# Reading a nanobody interface on a BON domain protein

The target is a BON domain-containing protein from the bacterial family Alcaligenaceae.

Target sequence: MIRNKLSRAVVMGAAVLALGACAGDPTPRDTAQYTEDASINTNVQAAVVGVPGVHANNIQVTTYEGVVTLRGTVDNKLAAQNAIQAARQVAGVKKVNFDLQLAQR

The binder is a nanobody, numbered sequentially along its chain rather than by an antibody scheme.

Starting sequence: QVKLQESGGGLVQPGESLTLSCAVSVRTFRNLYMGWYRQAPGKQREMVASIGDDGSTNYLDSVKGRFTVSRDNTKNTVKLQMNSLKPEDTAIYYCNALYERNGRLSEYWGQGTQVTVSS

Predicted structure:
Amino acid sequence: MIRNKLSRAVVMGAAVLALGACAGDPTPRDTAQYTEDASINTNVQAAVVGVPGVHANNIQVTTYEGVVTLRGTVDNKLAAQNAIQAARQVAGVKKVNFDLQLAQR
Amino acid sequence: QVKLQESGGGLVQPGESLTLSCAVSVRTFRNLYMGWYRQAPGKQREMVASIGDDGSTNYLDSVKGRFTVSRDNTKNTVKLQMNSLKPEDTAIYYCNALYERNGRLSEYWGQGTQVTVSS
Repeated sequence: MIRNKLSRAVVMGAAVLALGACAGDPTPRDTAQYTEDASINTNVQAAVVGVPGVHANNIQVTTYEGVVTLRGTVDNKLAAQNAIQAARQVAGVKKVNFDLQLAQR
Repeated sequence: QVKLQESGGGLVQPGESLTLSCAVSVRTFRNLYMGWYRQAPGKQREMVASIGDDGSTNYLDSVKGRFTVSRDNTKNTVKLQMNSLKPEDTAIYYCNALYERNGRLSEYWGQGTQVTVSS
């Protein structure tokens, strides 16, 4: 009888540990925004690496509050322009910043 | 610094033409990849046309055959000839430059010029 209540308390205790340890933040600014930014980031990554002259290993995409930043190296100016344009067309993107270089020969 | 100034916008009837011009203030115009973008109210800015330093051009599918981008490297200008204008072409049009120095890229924008095609 006590063990049955303790077994339910253990399930509740696992939830309590999750709640008690991590549930202190009343409005984590980042949970919903982080999820939206992660979705935007995935979609931008897919759009950008599809551009001729952009190589996935040479470009990094980060997204914060709908602001996308493209960093790295692209093959030429056309690839850079097309990558920036592709990022701008992704739903949820508010602004695109970049720190891009042309590949050295 | 690169500075861009657009001109040539205005109000026109459907089917009419406009020529936009972008004056570019820079020491080395040849290193620029130039473009025209537009933004309608409530929409994201989209590329309409681009022209590279080698003269190669690219166009948004919906404007192909109607719009022509050109550049004059002696006058440091880029032009967008817009023919057969439609109400859906109504937007603020921005001149854009992608500048390369020491392998690093920078982007510059003009202030924009309004194009309105009456419905």

The site on the target includes a helix running from Lys77 to Gln89, a strand with Phe98, Asp99 and Leu100, and the adjoining loop residues Gln101 and Leu102. All structures and outcomes here are computational predictions, untested by experiment. Each candidate is compared with the template, the best design up to that point, and all substitutions are in the binder.

## The CDR3 and CDR1 loops

Problem: Is predicted binding up, down or flat after Glu100 to Leu?

Solution: Down. The binder's Glu100 rests against target Lys77 and Leu102, and with leucine the model finds no reliable pose. An acid may suit the positive lysine better than a hydrocarbon does, although no salt bridge is modelled.

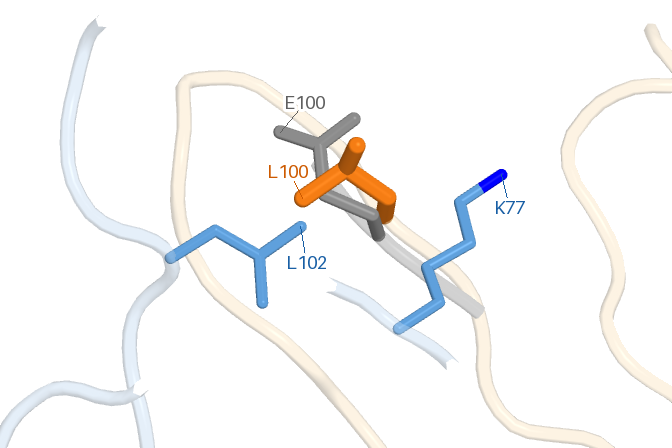
Glu100 to Leu near target Lys77 and Leu102, with the old side chain gray, the new one orange and target residues blue. In every panel, a dashed line is a polar contact in that particular model; the text counts only contacts that most of the models share.

Problem: If a candidate with Leu105 to Phe and Glu107 to Met were built, would it be expected to outbind the template?

Solution: Probably not; it would fall far short. Leu105 packs against target Leu100 and Leu102 and makes a backbone hydrogen bond with the former. Glu107 forms a salt bridge with target Arg88 and touches Phe98. The candidate's placement is uncertain. Methionine cannot keep the charge pair, a plausible cost, but the two substitutions cannot be separated here.

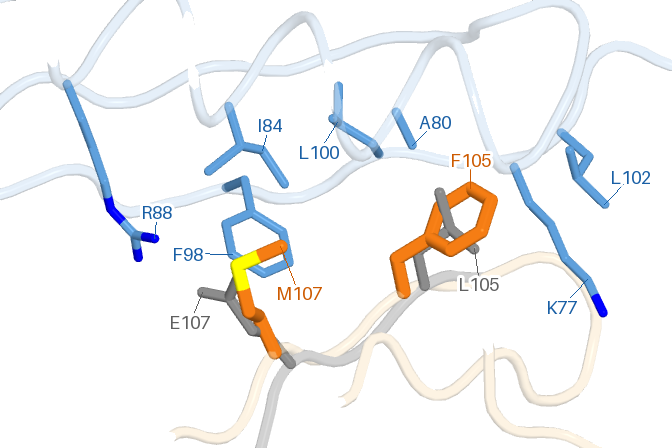
Leu105 to Phe and Glu107 to Met, with target Arg88, Phe98, Leu100 and Leu102.

Problem: What is Tyr33 to Ser, in CDR1, predicted to do to binding?

Solution: Likely enhance it. The tyrosine lies across target Lys77, Leu78 and Gln81, while serine touches only Lys77. Framework Tyr37 gains a hydrogen bond to target Arg88, though Arg45 loses one to target Gln89. A smaller residue may let the nanobody settle better against the helix. Ser33 enters the template.

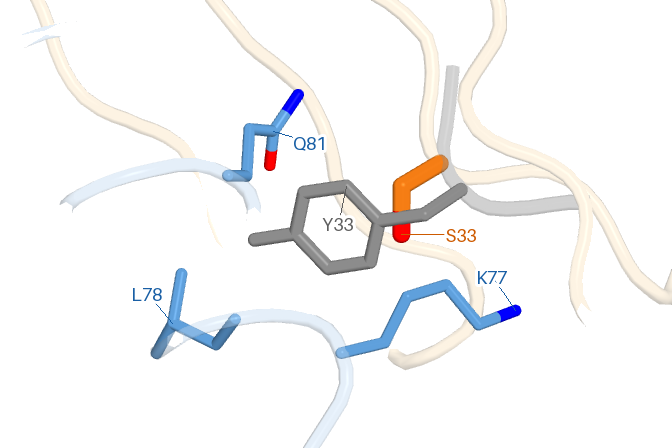
Tyr33 to Ser beside target Lys77, Leu78 and Gln81.

Problem: After Asn31 to Asp, does modelled binding go up, go down or stay flat?

Solution: It stays flat. Both residues bond to target Lys77 through their backbone, so the added charge seems to contribute little. The template keeps Asn31.

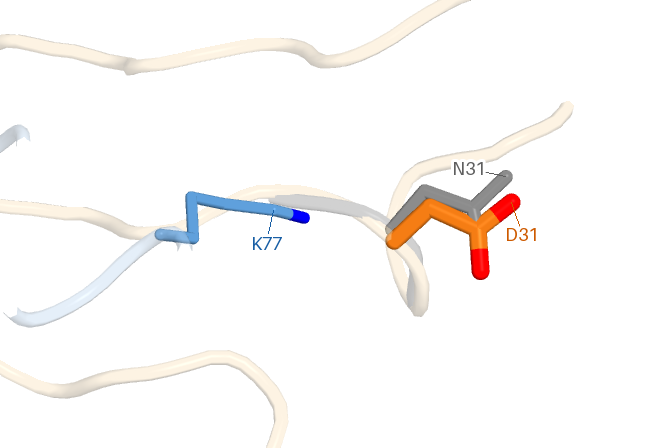
Asn31 to Asp next to target Lys77.

## The face against the helix

Problem: Would a candidate with Leu98 to Ile be expected to beat the template at binding?

Solution: Probably not; they would be about even. The binder's Leu98 touches target Lys77, Ala80, Gln81 and Phe98. Isoleucine, branched closer to the backbone, keeps only Lys77 and Gln81, while Ser33 gains a hydrogen bond to that glutamine. The changes may offset each other, and the template stands.

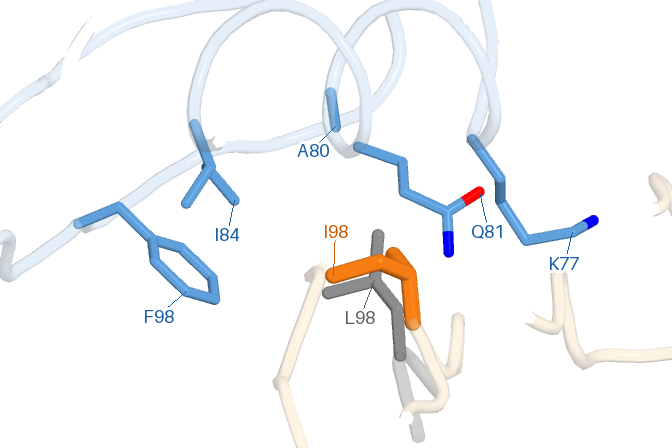
Leu98 to Ile among target Lys77, Ala80, Gln81 and Phe98.

Problem: What are Asp53 to Leu and Leu105 to Trp together predicted to do to binding?

Solution: Likely diminish it greatly. CDR2 loses the salt bridge from Asp53 to target Lys77, and Leu53 finds no lasting partner. Tryptophan reaches target Lys77, Ala80, Phe98 and Leu102, but the pose shifts and framework Met47 loses contacts with the helix. The lost charge, the bulky ring or both could be responsible.

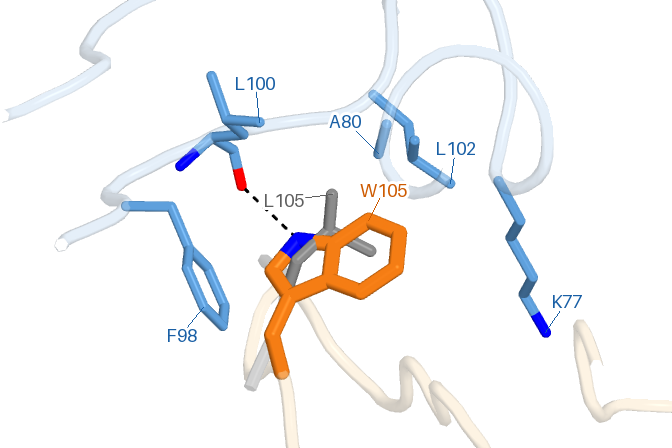
Leu105 to Trp with target Lys77, Ala80, Phe98, Leu100 and Leu102.

Problem: Is predicted binding up, down or flat with Leu98 to Ile plus Tyr99 to Gly?

Solution: Up. Ile98 again touches target Lys77 and Gln81. Tyr99 has no stable target contact, and glycine only grazes Lys77, but the binder's Ser33 and Asn96 both gain hydrogen bonds to Gln81. Since isoleucine alone changes little, glycine probably matters, perhaps by letting CDR3 adjust. Both substitutions are carried forward.

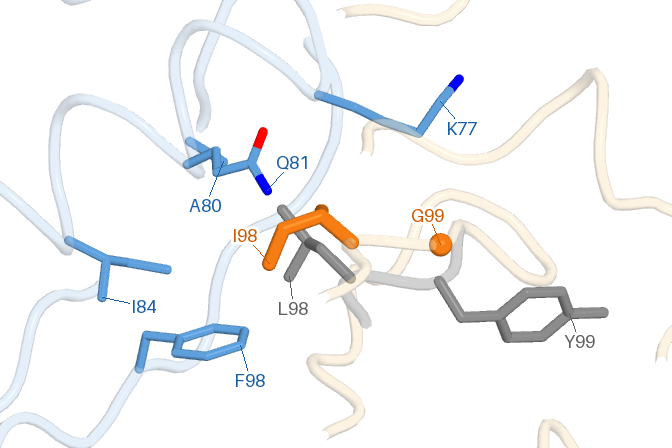
Leu98 to Ile and Tyr99 to Gly, with target Lys77, Ala80, Gln81 and Phe98.

Problem: Assuming a candidate with Asn58 to Tyr and Ile98 to Leu were built, would its predicted binding beat the template's?

Solution: Probably not; it would fall short. Position 58, in CDR2, is marginal with either residue, just brushing target Asn82. Leucine regains target Ala80 and Phe98, but the binder's Asn96 loses its bond to Gln81. That polar contact may be worth more than the extra packing, though neither substitution is isolated.

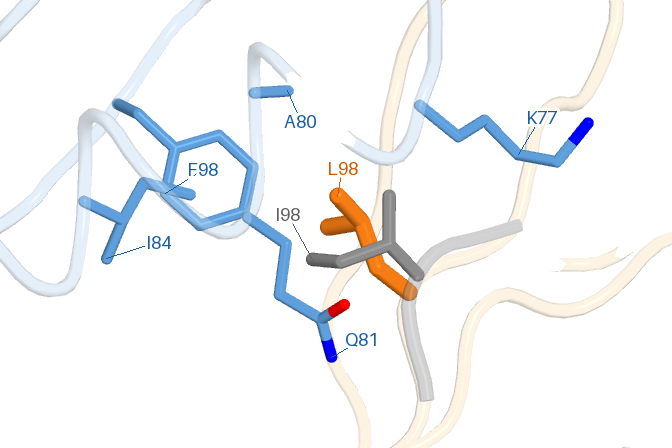
Ile98 to Leu beside target Lys77, Ala80, Gln81 and Phe98.

Problem: How are Ser33 to Trp and Gly52 to Leu expected to affect binding?

Solution: They likely diminish it sharply. Tryptophan reaches target Lys77, Ala80 and Leu102 but gives up serine's bond to Gln81, and position 52 hardly meets the target either way. The binder's Asn96 and Ile98 also lose hold of Gln81. Crowding is a reasonable inference, consistent with serine outperforming tyrosine at 33, although Leu52 may contribute.

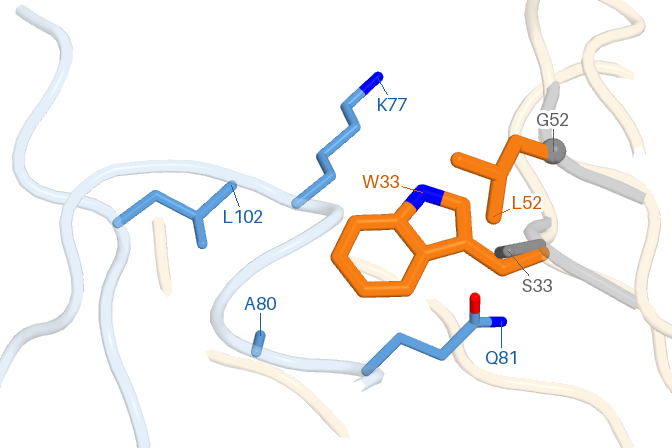
Ser33 to Trp and Gly52 to Leu near target Lys77, Ala80, Gln81 and Leu102, with the old binder laid onto the new pose.

## The strand edge and its surroundings

Problem: Is computed binding up, down or flat after Asn58 to Tyr and Leu105 to Phe?

Solution: Up. Phe105 keeps the backbone bond to target Leu100 and extends leucine's packing to Val74, Asn76, Lys77, Ala80 and Gln101. Tyr58 makes no persistent contact, while the binder's Met34 and Tyr37 gain hydrogen bonds to the helix. The ring's fit is a plausible but unisolated cause, and the earlier loss with Phe105 now points more toward Met107. Both substitutions join the template.

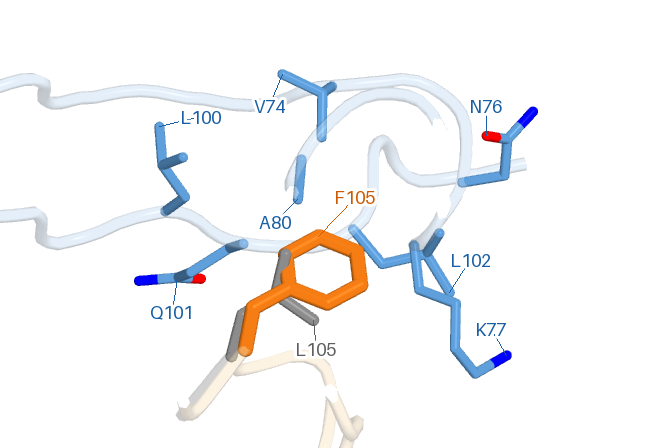
Leu105 to Phe among target Val74, Lys77, Ala80, Leu100 and Leu102.

Problem: Would a candidate with Gly35 to Asn and Gly103 to Asn be expected to bind better than the template?

Solution: Probably not; they would be roughly level. Asn35 turns a glancing contact with target Gln81 into a hydrogen bond and the binder's Ser50 adds another, but Met34 loses its own. Position 103 bonds to target Leu102 backbone to backbone, which either residue can do. The template is unchanged.

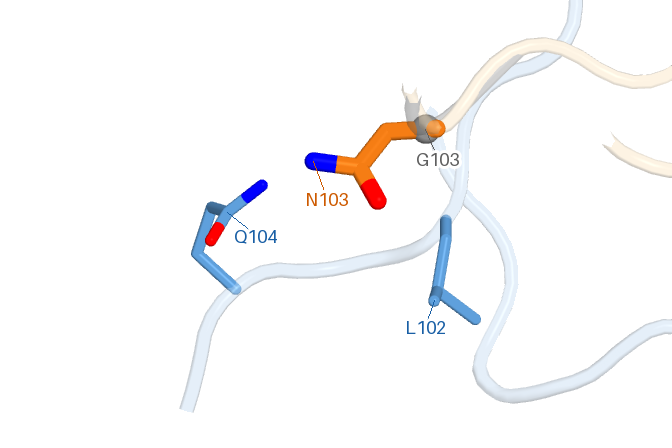
Gly103 to Asn near target Leu102 and Gln104.

Problem: What is the predicted effect on binding of Ser56 to Phe with Phe105 to Trp?

Solution: Likely a large drop. Ser56 only skims target Leu78, whereas Phe105 is well surrounded between helix and strand. The candidate has no dependable pose, so its contacts cannot be read. Tryptophan may be too large here, but both candidates carrying Trp105 also have another substitution.

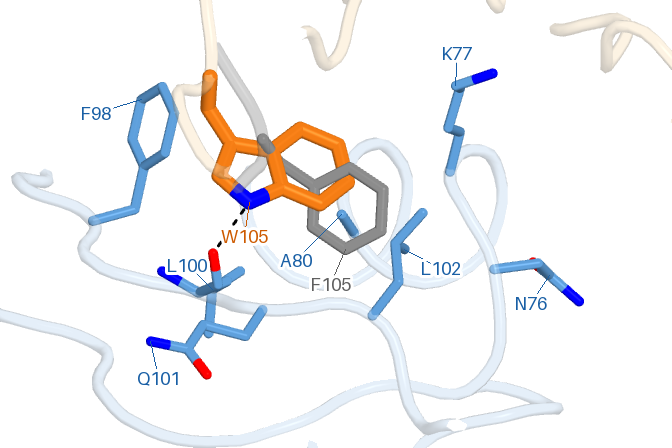
Phe105 to Trp with target Lys77, Ala80, Leu100 and Leu102.

Problem: Do Leu32 to Met and Phe105 to Ser leave predicted binding up, down or flat?

Solution: Far down. Position 32 scarcely touches target Lys77 before or after. Ser105 keeps the backbone pairing with target Leu100 and adds a hydrogen bond there, but all the ring's packing disappears. This largely nonpolar patch probably needs a hydrophobic side chain, though an effect of Met32 cannot be excluded.

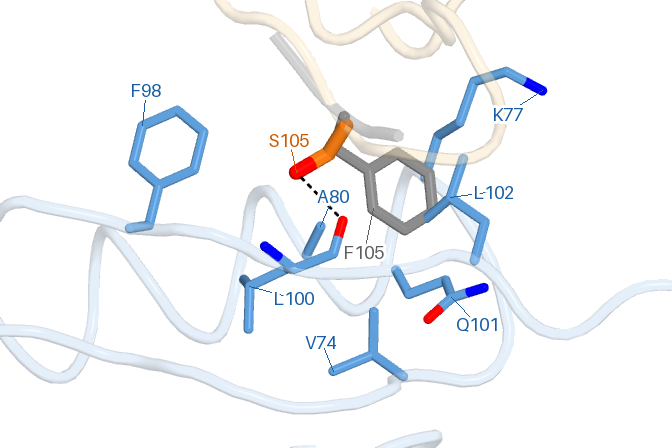
Phe105 to Ser near target Val74, Ala80, Leu100 and Leu102.

## CDR3 along the strand

Problem: If a candidate with Gly35 to Val and Arg104 to Asn were made, would it be predicted to outbind the template?

Solution: Probably not; it would trail badly. Arg104 forms a salt bridge with target Asp99 and lies against Gln101, whereas asparagine only hydrogen-bonds to Gln101. Val35 presses on target Gln81, which loses contact with the binder's Met34 and Met47. The missing charge pair is a likely cost, and branched valine may also intrude where asparagine was tolerated.

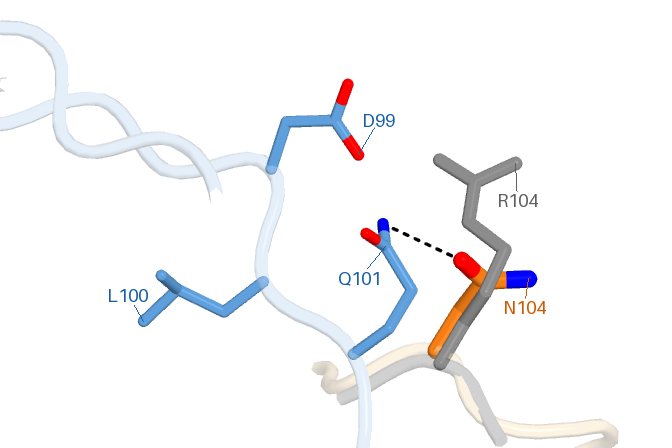
Arg104 to Asn beside target Asp99, Leu100 and Gln101.

Problem: What are Asn31 to Asp and Glu107 to Asp expected to do to binding?

Solution: Likely weaken it greatly. Asp31 keeps the backbone bond to target Lys77 and made little difference on an earlier template, so suspicion falls on position 107. Aspartate still touches target Phe98 but loses the salt bridge to Arg88. It has the same charge as glutamate but is one carbon shorter, apparently too short to reach.

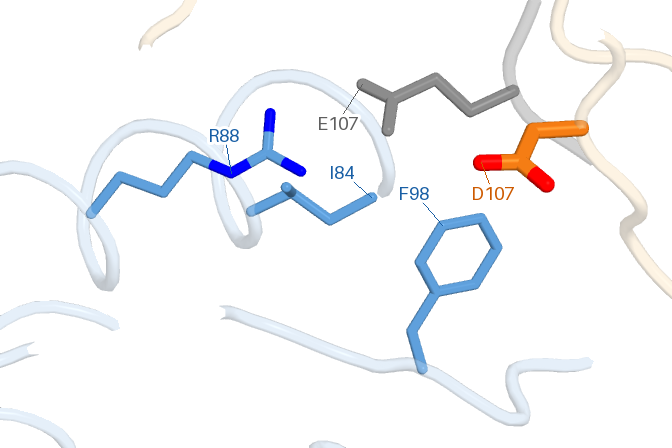
Glu107 to Asp with target Ile84, Arg88 and Phe98.

Problem: Is modelled binding up, down or flat after Phe105 to Leu and Ser106 to Val?

Solution: Up. Leucine packs only against target Leu100 and Leu102 and retains the backbone bond, while position 106 remains at the fringe of target Phe98. The binder's Met47 and Ser50 gain contacts with target Asn82, though Met34 and Tyr37 lose bonds to the helix. The contacts do not clearly explain the gain; valine's preference for an extended backbone may steady CDR3. Both substitutions are kept.

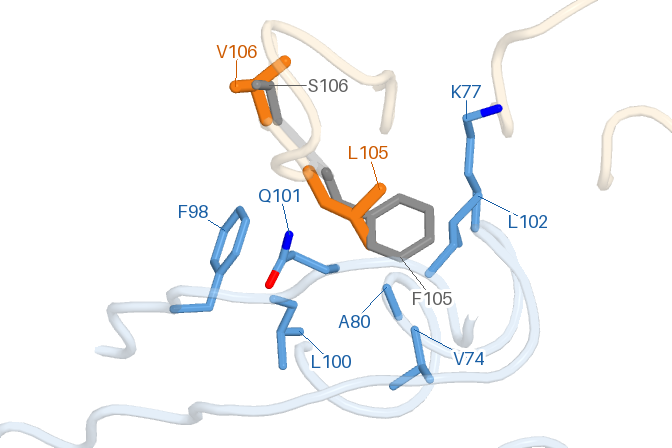
Phe105 to Leu and Ser106 to Val, with target Phe98, Leu100 and Leu102.

## What the target wants

This last candidate is the best overall, with a confidently modelled interface and much better predicted binding than the start. It differs by Tyr33 to Ser, Asn58 to Tyr, Leu98 to Ile, Tyr99 to Gly and Ser106 to Val.

Final sequence: QVKLQESGGGLVQPGESLTLSCAVSVRTFRNLSMGWYRQAPGKQREMVASIGDDGSTYYLDSVKGRFTVSRDNTKNTVKLQMNSLKPEDTAIYYCNAIGERNGRLVEYWGQGTQVTVSS

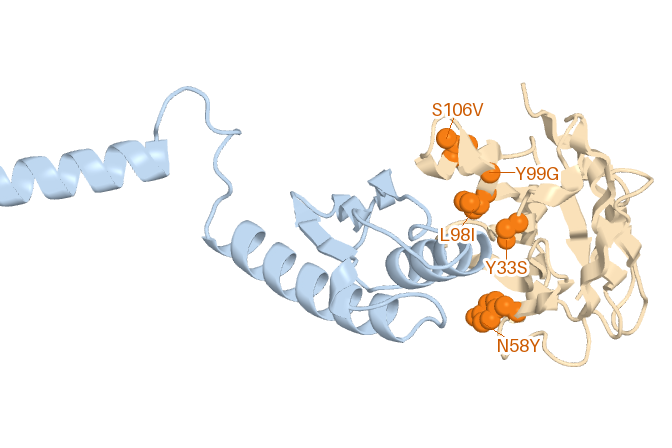
The final complex, with the target pale blue, the binder pale orange and side chains that differ from the start as orange spheres.

The predictions favor a CDR3 that pairs with the target's strand. Binder position 105 needs a medium-sized hydrophobic residue, leucine or phenylalanine, against target Leu100 and Leu102. Long charged side chains flank it: Arg104 for target Asp99, and Glu107 for target Arg88.

Along the helix, they favor a small Ser33 and the pairing of Ile98 with Gly99, which leave the binder's Ser33 and Asn96 bonded to target Gln81. Framework Tyr37, Met47 and Trp109 extend the contact to target Gln85 and Arg88.

The predictions discourage large rings at binder position 33, leucine in place of Glu100, and shortening or neutralizing the residues at 104 and 107. They also argue against serine or tryptophan at 105 and loss of Asp53, although much of this evidence comes from paired substitutions.